The target was a bacterial DUF7508 domain-containing protein, and the sequence used may be just one domain of it.

Target sequence: MSIRLDKEWSPLSDSERLPAQLGVFELGDHRGQILQVGYAGGRSQFGLRGAVAEAAQGLAAADRFRVEVTTAYLTRYRELLMAYVEDHGALPPANAPEPSLGRLTRG

The binder was an antibody Fv with a heavy chain (HC) and a light chain (LC), each numbered sequentially.

Starting design: VH: QVQLVQSGAEVKKPGASVKVSCKAFGYASDNYIIHWVRQAPGQGLEWVGWIAMNLGMTRYAQKFQGRVTMTRDTSISTAYMELSRLRSDDTAVYYCARLGVVNLVLVLLYWGQGTMVTVSS VL: DIQMTQSPSSVSASVGDRVTIACQASQSIGTSLNWYQQRPGKAPQLLIYKASSLLSGVPSRFSGSGSGTDFTLTINSLQPEDFATYYCQQSYHSVRTFGGGTKLEIK

Backbone model:
Amino acid sequence: MSIRLDKEWSPLSDSERLPAQLGVFELGDHRGQILQVGYAGGRSQFGLRGAVAEAAQGLAAADRFRVEVTTAYLTRYRELLMAYVEDHGALPPANAPEPSLGRLTRG
Amino acid sequence: QVQLVQSGAEVKKPGASVKVSCKAFGYASDNYIIHWVRQAPGQGLEWVGWIAMNLGMTRYAQKFQGRVTMTRDTSISTAYMELSRLRSDDTAVYYCARLGVVNLVLVLLYWGQGTMVTVSS
Amino acid sequence: DIQMTQSPSSVSASVGDRVTIACQASQSIGTSLNWYQQRPGKAPQLLIYKASSLLSGVPSRFSGSGSGTDFTLTINSLQPEDFATYYCQQSYHSVRTFGGGTKLEIK
Repeated sequence: MSIRLDKEWSPLSDSERLPAQLGVFELGDHRGQILQVGYAGGRSQFGLRGAVAEAAQGLAAADRFRVEVTTAYLTRYRELLMAYVEDHGALPPANAPEPSLGRLTRG
Repeated sequence: QVQLVQSGAEVKKPGASVKVSCKAFGYASDNYIIHWVRQAPGQGLEWVGWIAMNLGMTRYAQKFQGRVTMTRDTSISTAYMELSRLRSDDTAVYYCARLGVVNLVLVLLYWGQGTMVTVSS
Repeated sequence: DIQMTQSPSSVSASVGDRVTIACQASQSIGTSLNWYQQRPGKAPQLLIYKASSLLSGVPSRFSGSGSGTDFTLTINSLQPEDFATYYCQQSYHSVRTFGGGTKLEIK
């Protein structure tokens, strides 16, 4: 089994149909470039559905998603990050830490 | 703000090793990658490699495979580059640099001050 | 490793001149090309990312263009502070590479 999440992308509009299960996800832009890797763990309300929706809210460029349902979500999350870093020499843009300039959108 | 501070200048003999440090300030997280770039006197920039601080992964330029080792200590936010079997043509300023995010693009945005390593007989 | 070839290696110009610097990649890198300025004794500073996007605070006399294998940096009215060495750098592959540099000297 590939360490990468090699499933076809789904449009973000389909995210409302996601199961409320544990797992990992990737958000992509309109070109299919990975913007963020994330997970839905035991504390995630509504599982993958809630986690993808929340992540997409914070990321205007997000256009599509793909997921893997798994109880081993922390291991898979780390593996997906490692695969991305191996390919790019960088974390996904939304996974990279912001400097202490992370001001909220409203004052 | 974001700042990278490197260890001081080193003078080494051929055949020795040198270990340069790079301490990162301005972040609470270790989810970042440090790149190393060197520049021999009067010469251009040469990429050496990177280390992912949290993940511990490394990648090196082919030229340095087998001679360079990058490590880190996340508890003090410090990356290290060790170069072994030094030659006179390893004389250079060694920079560390950190990726920053600009409009969802990762770029080498923050640079350390550089560490001069001189290899002489 | 992706080889980056920069030309010319040096150029002499006067204040007010227009200067164009070329960078060629050994394989297609899309728009994953950055330009740096380096003054003597200083670390490099980013000017342009993603081939054509100016970093905030960079004067508008700088512009970048190109995609694939051929890229240019243009300075449209040289100022005294622009006399420096310029480097292109690909970020397409996790193994980064720099061009050989172009030294811009006052005529």

The site centred on a helical stretch of the target from Arg78 to His88 and the proline-rich segment after it, from Gly89 to Pro99. All structures and changes in binding described here were computed, not measured. Each step put one mutation into the current lead, and it was carried forward only if predicted binding improved.

## Step 1: LC Ser94

LC serine 94, in CDR-L3, was changed to histidine. The serine hydrogen-bonded to the backbone of target Glu86 and lay against target His88. The calculation strongly disfavored the mutation. The Fv could no longer be placed reliably on the target, perhaps because a ring was too bulky for a spot so near the target backbone.

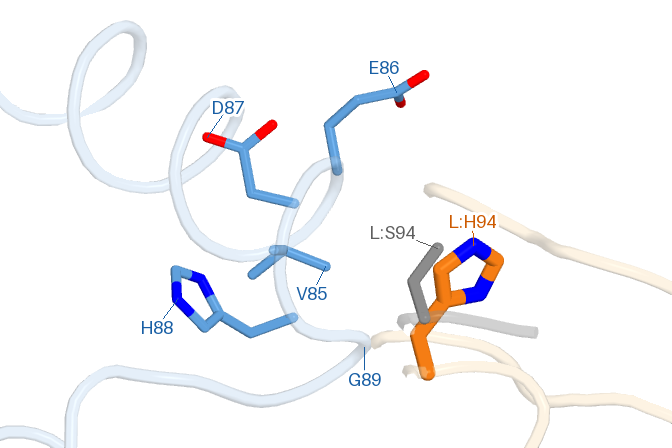
LC serine 94 to histidine near target Glu86 and His88, with the old side chain gray, the new one orange and target residues blue. Each close-up shows one of several predicted models, with close polar atoms joined by dashes; the text goes by what most predictions agree on, which may be fewer bonds.

## Step 2: HC Ile33

In CDR-H1, HC isoleucine 33, which touched target Val85 and Ala90, was mutated to leucine. Predicted binding was greatly reduced, and no dependable model of the complex emerged. The two residues are equal in size and both hydrophobic, so the likely problem was shape: leucine branches one carbon farther from the backbone.

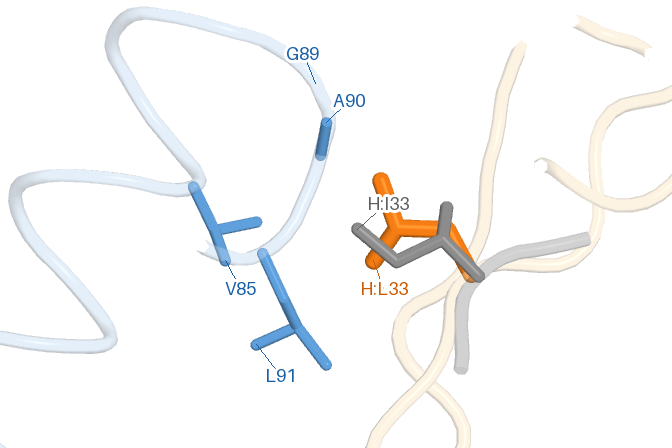
HC isoleucine 33 to leucine, overlaid on the earlier design's pose, beside target Val85 and Ala90.

## Step 3: HC Tyr110

HC tyrosine 110 to phenylalanine removed a hydroxyl from a CDR-H3 residue that only grazed target Pro99. The predicted effect was negative. The new ring settled against target Leu104, a gained contact that did not explain the result.

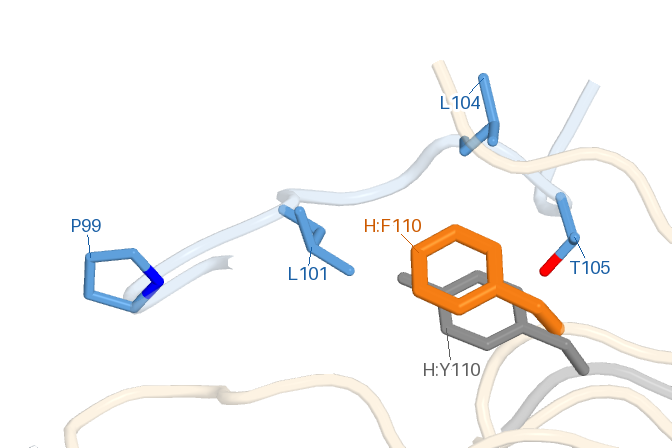
HC tyrosine 110 to phenylalanine, with target Pro99 and Leu104.

## Step 4: LC Ser94

LC serine 94 to glycine took away the side chain that sat by target Glu86 and His88. By the model, this variant was much less likely to bind, and its placement on the target was uncertain. Since both histidine and glycine fared badly, the position probably needed a small hydrogen-bonding side chain. Glycine may also have loosened the loop.

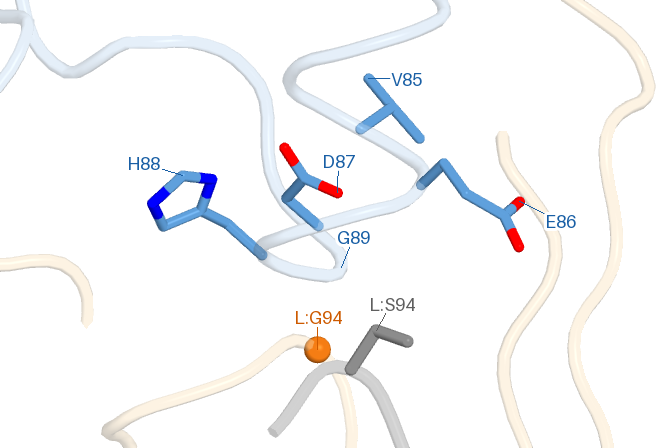
LC serine 94 to glycine, with target Glu86, Asp87 and His88.

## Step 5: HC Ile33

HC isoleucine 33 to valine trimmed one carbon from the residue facing target Val85 and Ala90. Predicted binding improved, and this variant replaced the starting design as the current lead. Valine lay against target Gly89 and Ala90. Elsewhere, HC Val101 reached target Pro93 and HC Leu106 reached target Tyr84, while HC Tyr27 lost contact with target Glu98. A shorter side chain that kept the beta branch may have let the target loop seat closer.

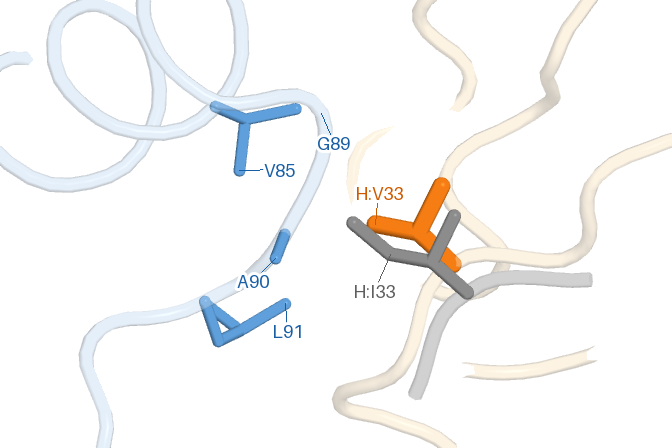
HC isoleucine 33 to valine, with target Val85, Gly89 and Ala90.

## Step 6: HC Leu106

HC leucine 106, in CDR-H3, rested on target Tyr84, Ala90 and Pro93 and was changed to arginine. This was predicted to be deleterious. Arginine kept the first two contacts and hydrogen-bonded to Tyr84, but lost Pro93. The bond probably did not repay the cost of putting a long, charged group against a largely nonpolar patch.

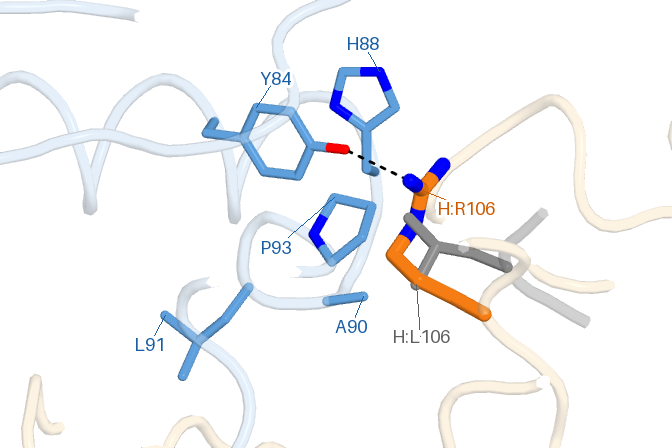
HC leucine 106 to arginine, with target Tyr84, Ala90 and Pro93.

## Step 7: HC Leu106

HC leucine 106 to glutamine altered the same contact with target Tyr84, Ala90 and Pro93. The calculation favored it, making this the current lead. Glutamine kept only Ala90 of those partners, but added a hydrogen bond to the backbone of target Leu91. A neutral amide close to leucine in size could plausibly satisfy that backbone without crowding the patch or burying a charge.

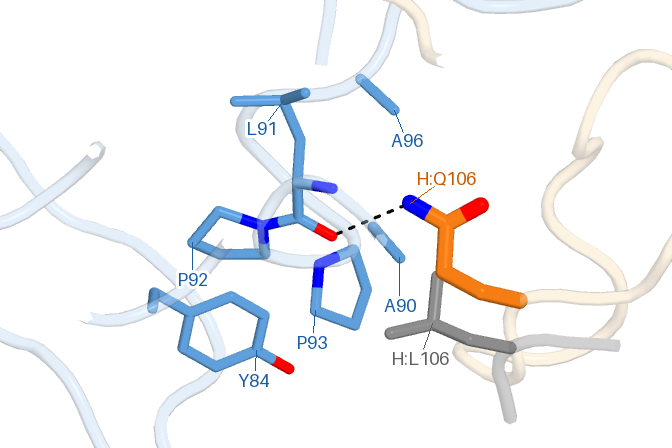
HC leucine 106 to glutamine, with target Tyr84, Ala90 and Leu91.

## Step 8: LC His93

LC histidine 93, which just brushed target Asp87, was mutated to threonine. Predicted binding was essentially unchanged. Threonine made only glancing contact with target Asp87 and His88, suggesting that this side chain mattered much less than its neighbour, LC Ser94.

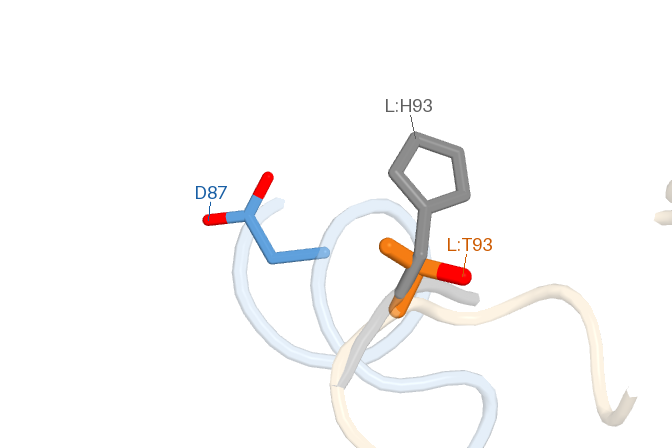
LC histidine 93 to threonine, with target Asp87.

## Step 9: LC Arg96

LC arginine 96 to tyrosine replaced a CDR-L3 residue that hydrogen-bonded to the backbone of target His88. The mutation was predicted to be neutral, so arginine stayed. Tyrosine bonded to the same backbone, which implied that reaching it mattered more than carrying a positive charge.

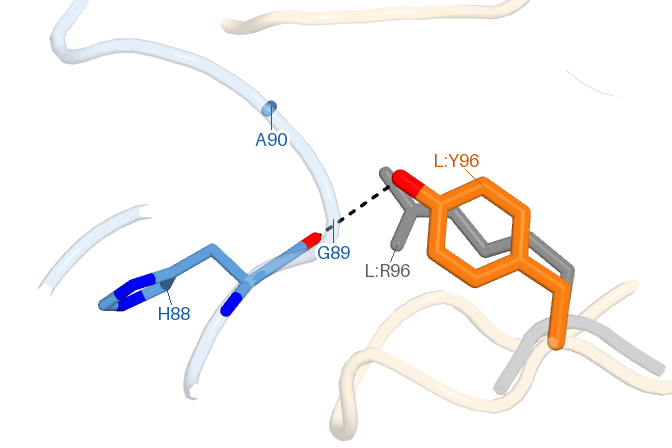
LC arginine 96 to tyrosine, with target His88, Gly89 and Ala90.

## Step 10: HC Ala28

HC alanine 28, a CDR-H1 residue with no persistent target contact, was changed to threonine. The calculation had no real preference. Threonine also stayed off the target, and although HC Asn31 gained a contact with target Leu91, this apparently added little.

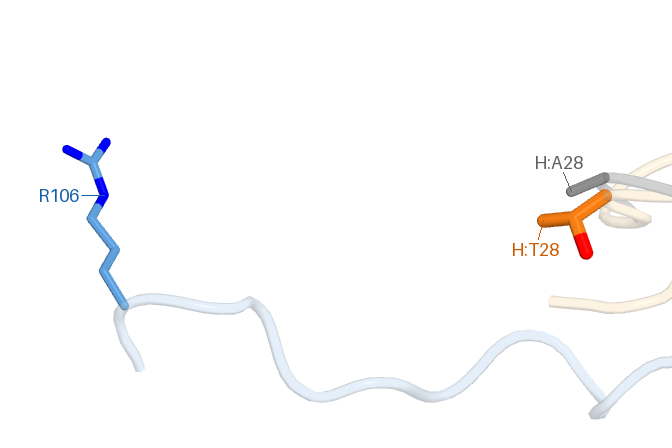
HC alanine 28 to threonine, with target Arg106.

## Step 11: HC Leu99

HC leucine 99 to valine shortened a CDR-H3 side chain that touched target Ala90. The predicted effect was positive, and the variant became the current lead. Valine held on to Ala90, while HC Gln106 gained a hydrogen bond to target Tyr84 and a contact with target Pro93. The benefit may therefore have been indirect, with the smaller residue leaving room for the glutamine to engage more fully.

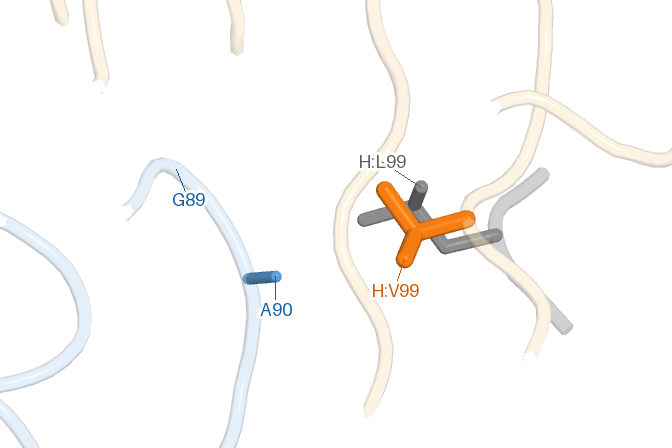
HC leucine 99 to valine, with target Gly89 and Ala90.

## Step 12: HC Trp50

In CDR-H2, HC tryptophan 50 covered target Val85, Glu86 and Gly89 and was mutated to leucine. By the model, the variant was about as likely to bind as the current lead. Leucine only skimmed Val85 and Gly89. The contacts of HC Val33 with target Gly89 and HC Leu55 with target Val85 disappeared, as did a hydrogen bond from HC Arg98 to the backbone of target Pro97. Neighbours may have compensated, since HC His35 now pressed against Gly89 and HC Arg59 bonded to the Glu86 backbone.

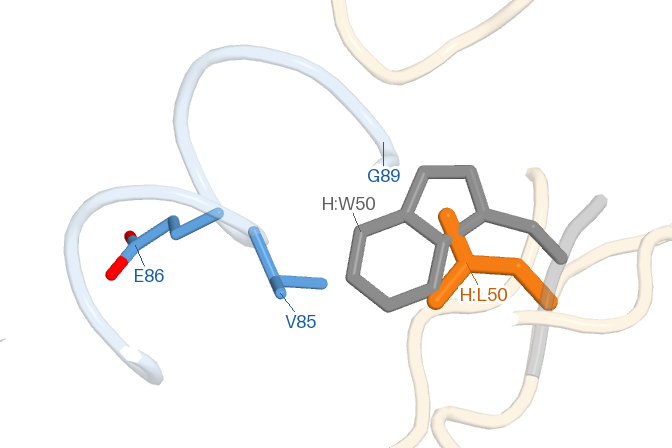
HC tryptophan 50 to leucine, with target Val85, Glu86 and Gly89.

## Step 13: HC Val33

HC valine 33 to threonine put a hydroxyl on the residue touching target Gly89 and Ala90. Predicted binding stayed about the same, and valine was kept. Threonine gave up Ala90 but still touched Gly89 and hydrogen-bonded to its backbone. HC Tyr27 took over the target Pro97 backbone bond from HC Arg98, and HC Tyr110 met target Glu98. Taken with the other variants here, this suggested that a small, beta-branched shape counted for more than polarity.

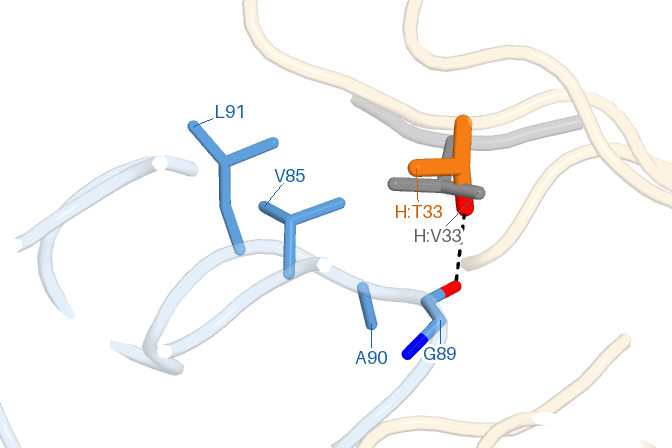
HC valine 33 to threonine, with target Gly89 and Ala90.

## Step 14: HC Gln106

HC glutamine 106 was changed to tyrosine. On the target, the glutamine hydrogen-bonded to Tyr84 and the Leu91 backbone and touched Ala90 and Pro93. The mutation was predicted to be highly deleterious. Tyrosine kept all those interactions and added packing against target Tyr84, His88 and Leu91, so the contacts alone did not account for the drop. As with arginine, the side chain may have been too large to fit without strain.

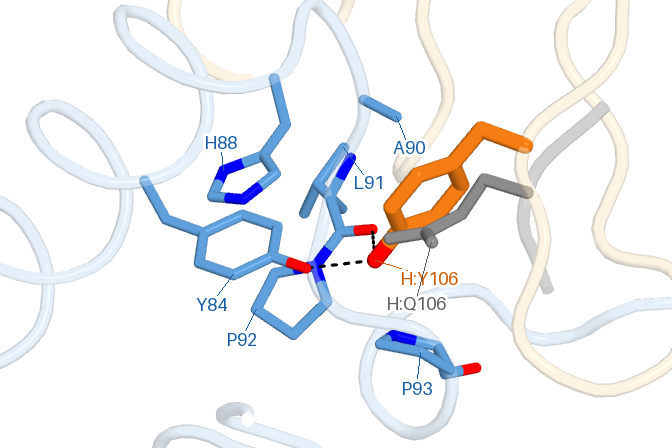
HC glutamine 106 to tyrosine, with target Tyr84, His88, Leu91 and Pro93.

## Step 15: HC Asn31

HC asparagine 31 to tyrosine enlarged a CDR-H1 residue in faint contact with target Leu91, Asn95, Ala96 and Pro97. The predicted effect was negligible. The ring lay on target Leu81, HC Tyr27 met target Pro99, and HC Asn54 hydrogen-bonded to target Arg78. Loss of the bond between HC Arg98 and the target Pro97 backbone may have offset these gains.

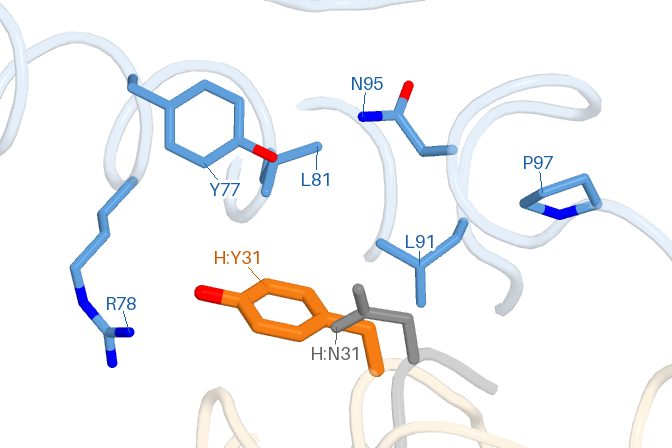
HC asparagine 31 to tyrosine, with target Arg78, Leu81, Leu91 and Pro97.

## Step 16: HC Gly26

HC glycine 26, which had no lasting contact with the target, was mutated to leucine. The calculation neither favored nor disfavored it. Leucine found no stable partner, and HC Arg98 lost its bond to the target Pro97 backbone. This end of CDR-H1 probably lay too far out for added hydrophobic bulk to help.

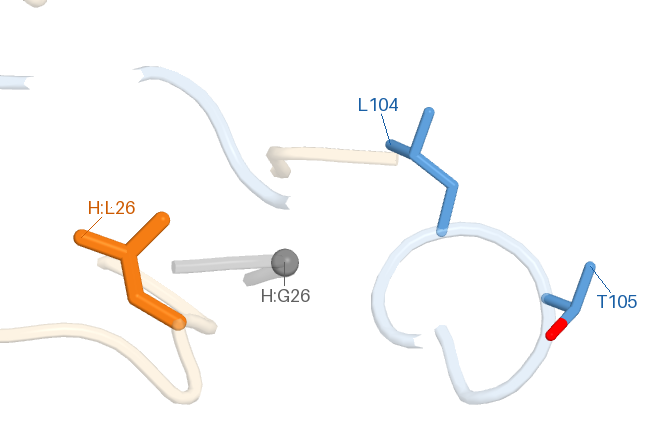
HC glycine 26 to leucine, with target Leu104 and Thr105.

## Step 17: LC Tyr92

LC tyrosine 92 to glycine removed a CDR-L3 ring that did not consistently touch the target. Predicted binding was about unchanged. Glycine made no regular contact either, so the ring appeared dispensable for this interface.

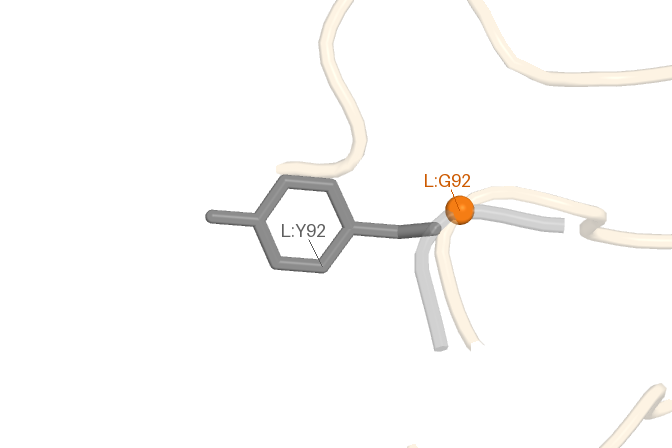
LC tyrosine 92 to glycine, with no target residue near enough to draw.

## What the predictions favored

The best design was the lead from step 11, combining HC isoleucine 33 to valine, HC leucine 106 to glutamine and HC leucine 99 to valine. Its predicted binding was greatly improved over the start, and its interface was modelled with confidence.

Final design: VH: QVQLVQSGAEVKKPGASVKVSCKAFGYASDNYVIHWVRQAPGQGLEWVGWIAMNLGMTRYAQKFQGRVTMTRDTSISTAYMELSRLRSDDTAVYYCARVGVVNLVQVLLYWGQGTMVTVSS VL: DIQMTQSPSSVSASVGDRVTIACQASQSIGTSLNWYQQRPGKAPQLLIYKASSLLSGVPSRFSGSGSGTDFTLTINSLQPEDFATYYCQQSYHSVRTFGGGTKLEIK

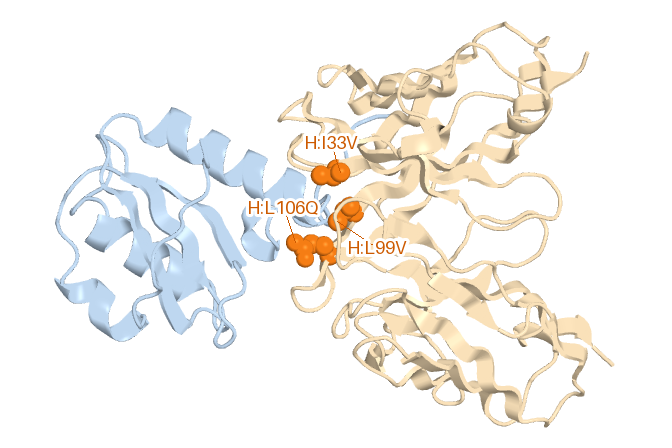
The whole final complex, with the target pale blue, the binder pale orange and side chains that differ from the start as orange spheres.

The predictions favored compact side chains around target Gly89 and Ala90: valine or threonine at HC 33, and valine at HC 99. They also favored hydrogen bonds to the target backbone, from a neutral, medium-sized glutamine at HC 106 to Leu91, from a small serine at LC 94 to Glu86, and from arginine or tyrosine at LC 96 to His88.

Other modelled contacts were never tested by mutation. HC His35 bonded to the target Gly89 backbone, HC Arg59 formed a salt bridge with target Glu86, HC Leu55 and Met57 covered target Met82 and Val85, and HC Val101 and Leu104 met target Pro93.

The calculation tolerated leucine for tryptophan at HC 50 and was indifferent to most peripheral mutations. The choices to avoid, by the model, were leucine at HC 33, arginine or tyrosine at HC 106, phenylalanine at HC 110, and histidine or glycine at LC 94.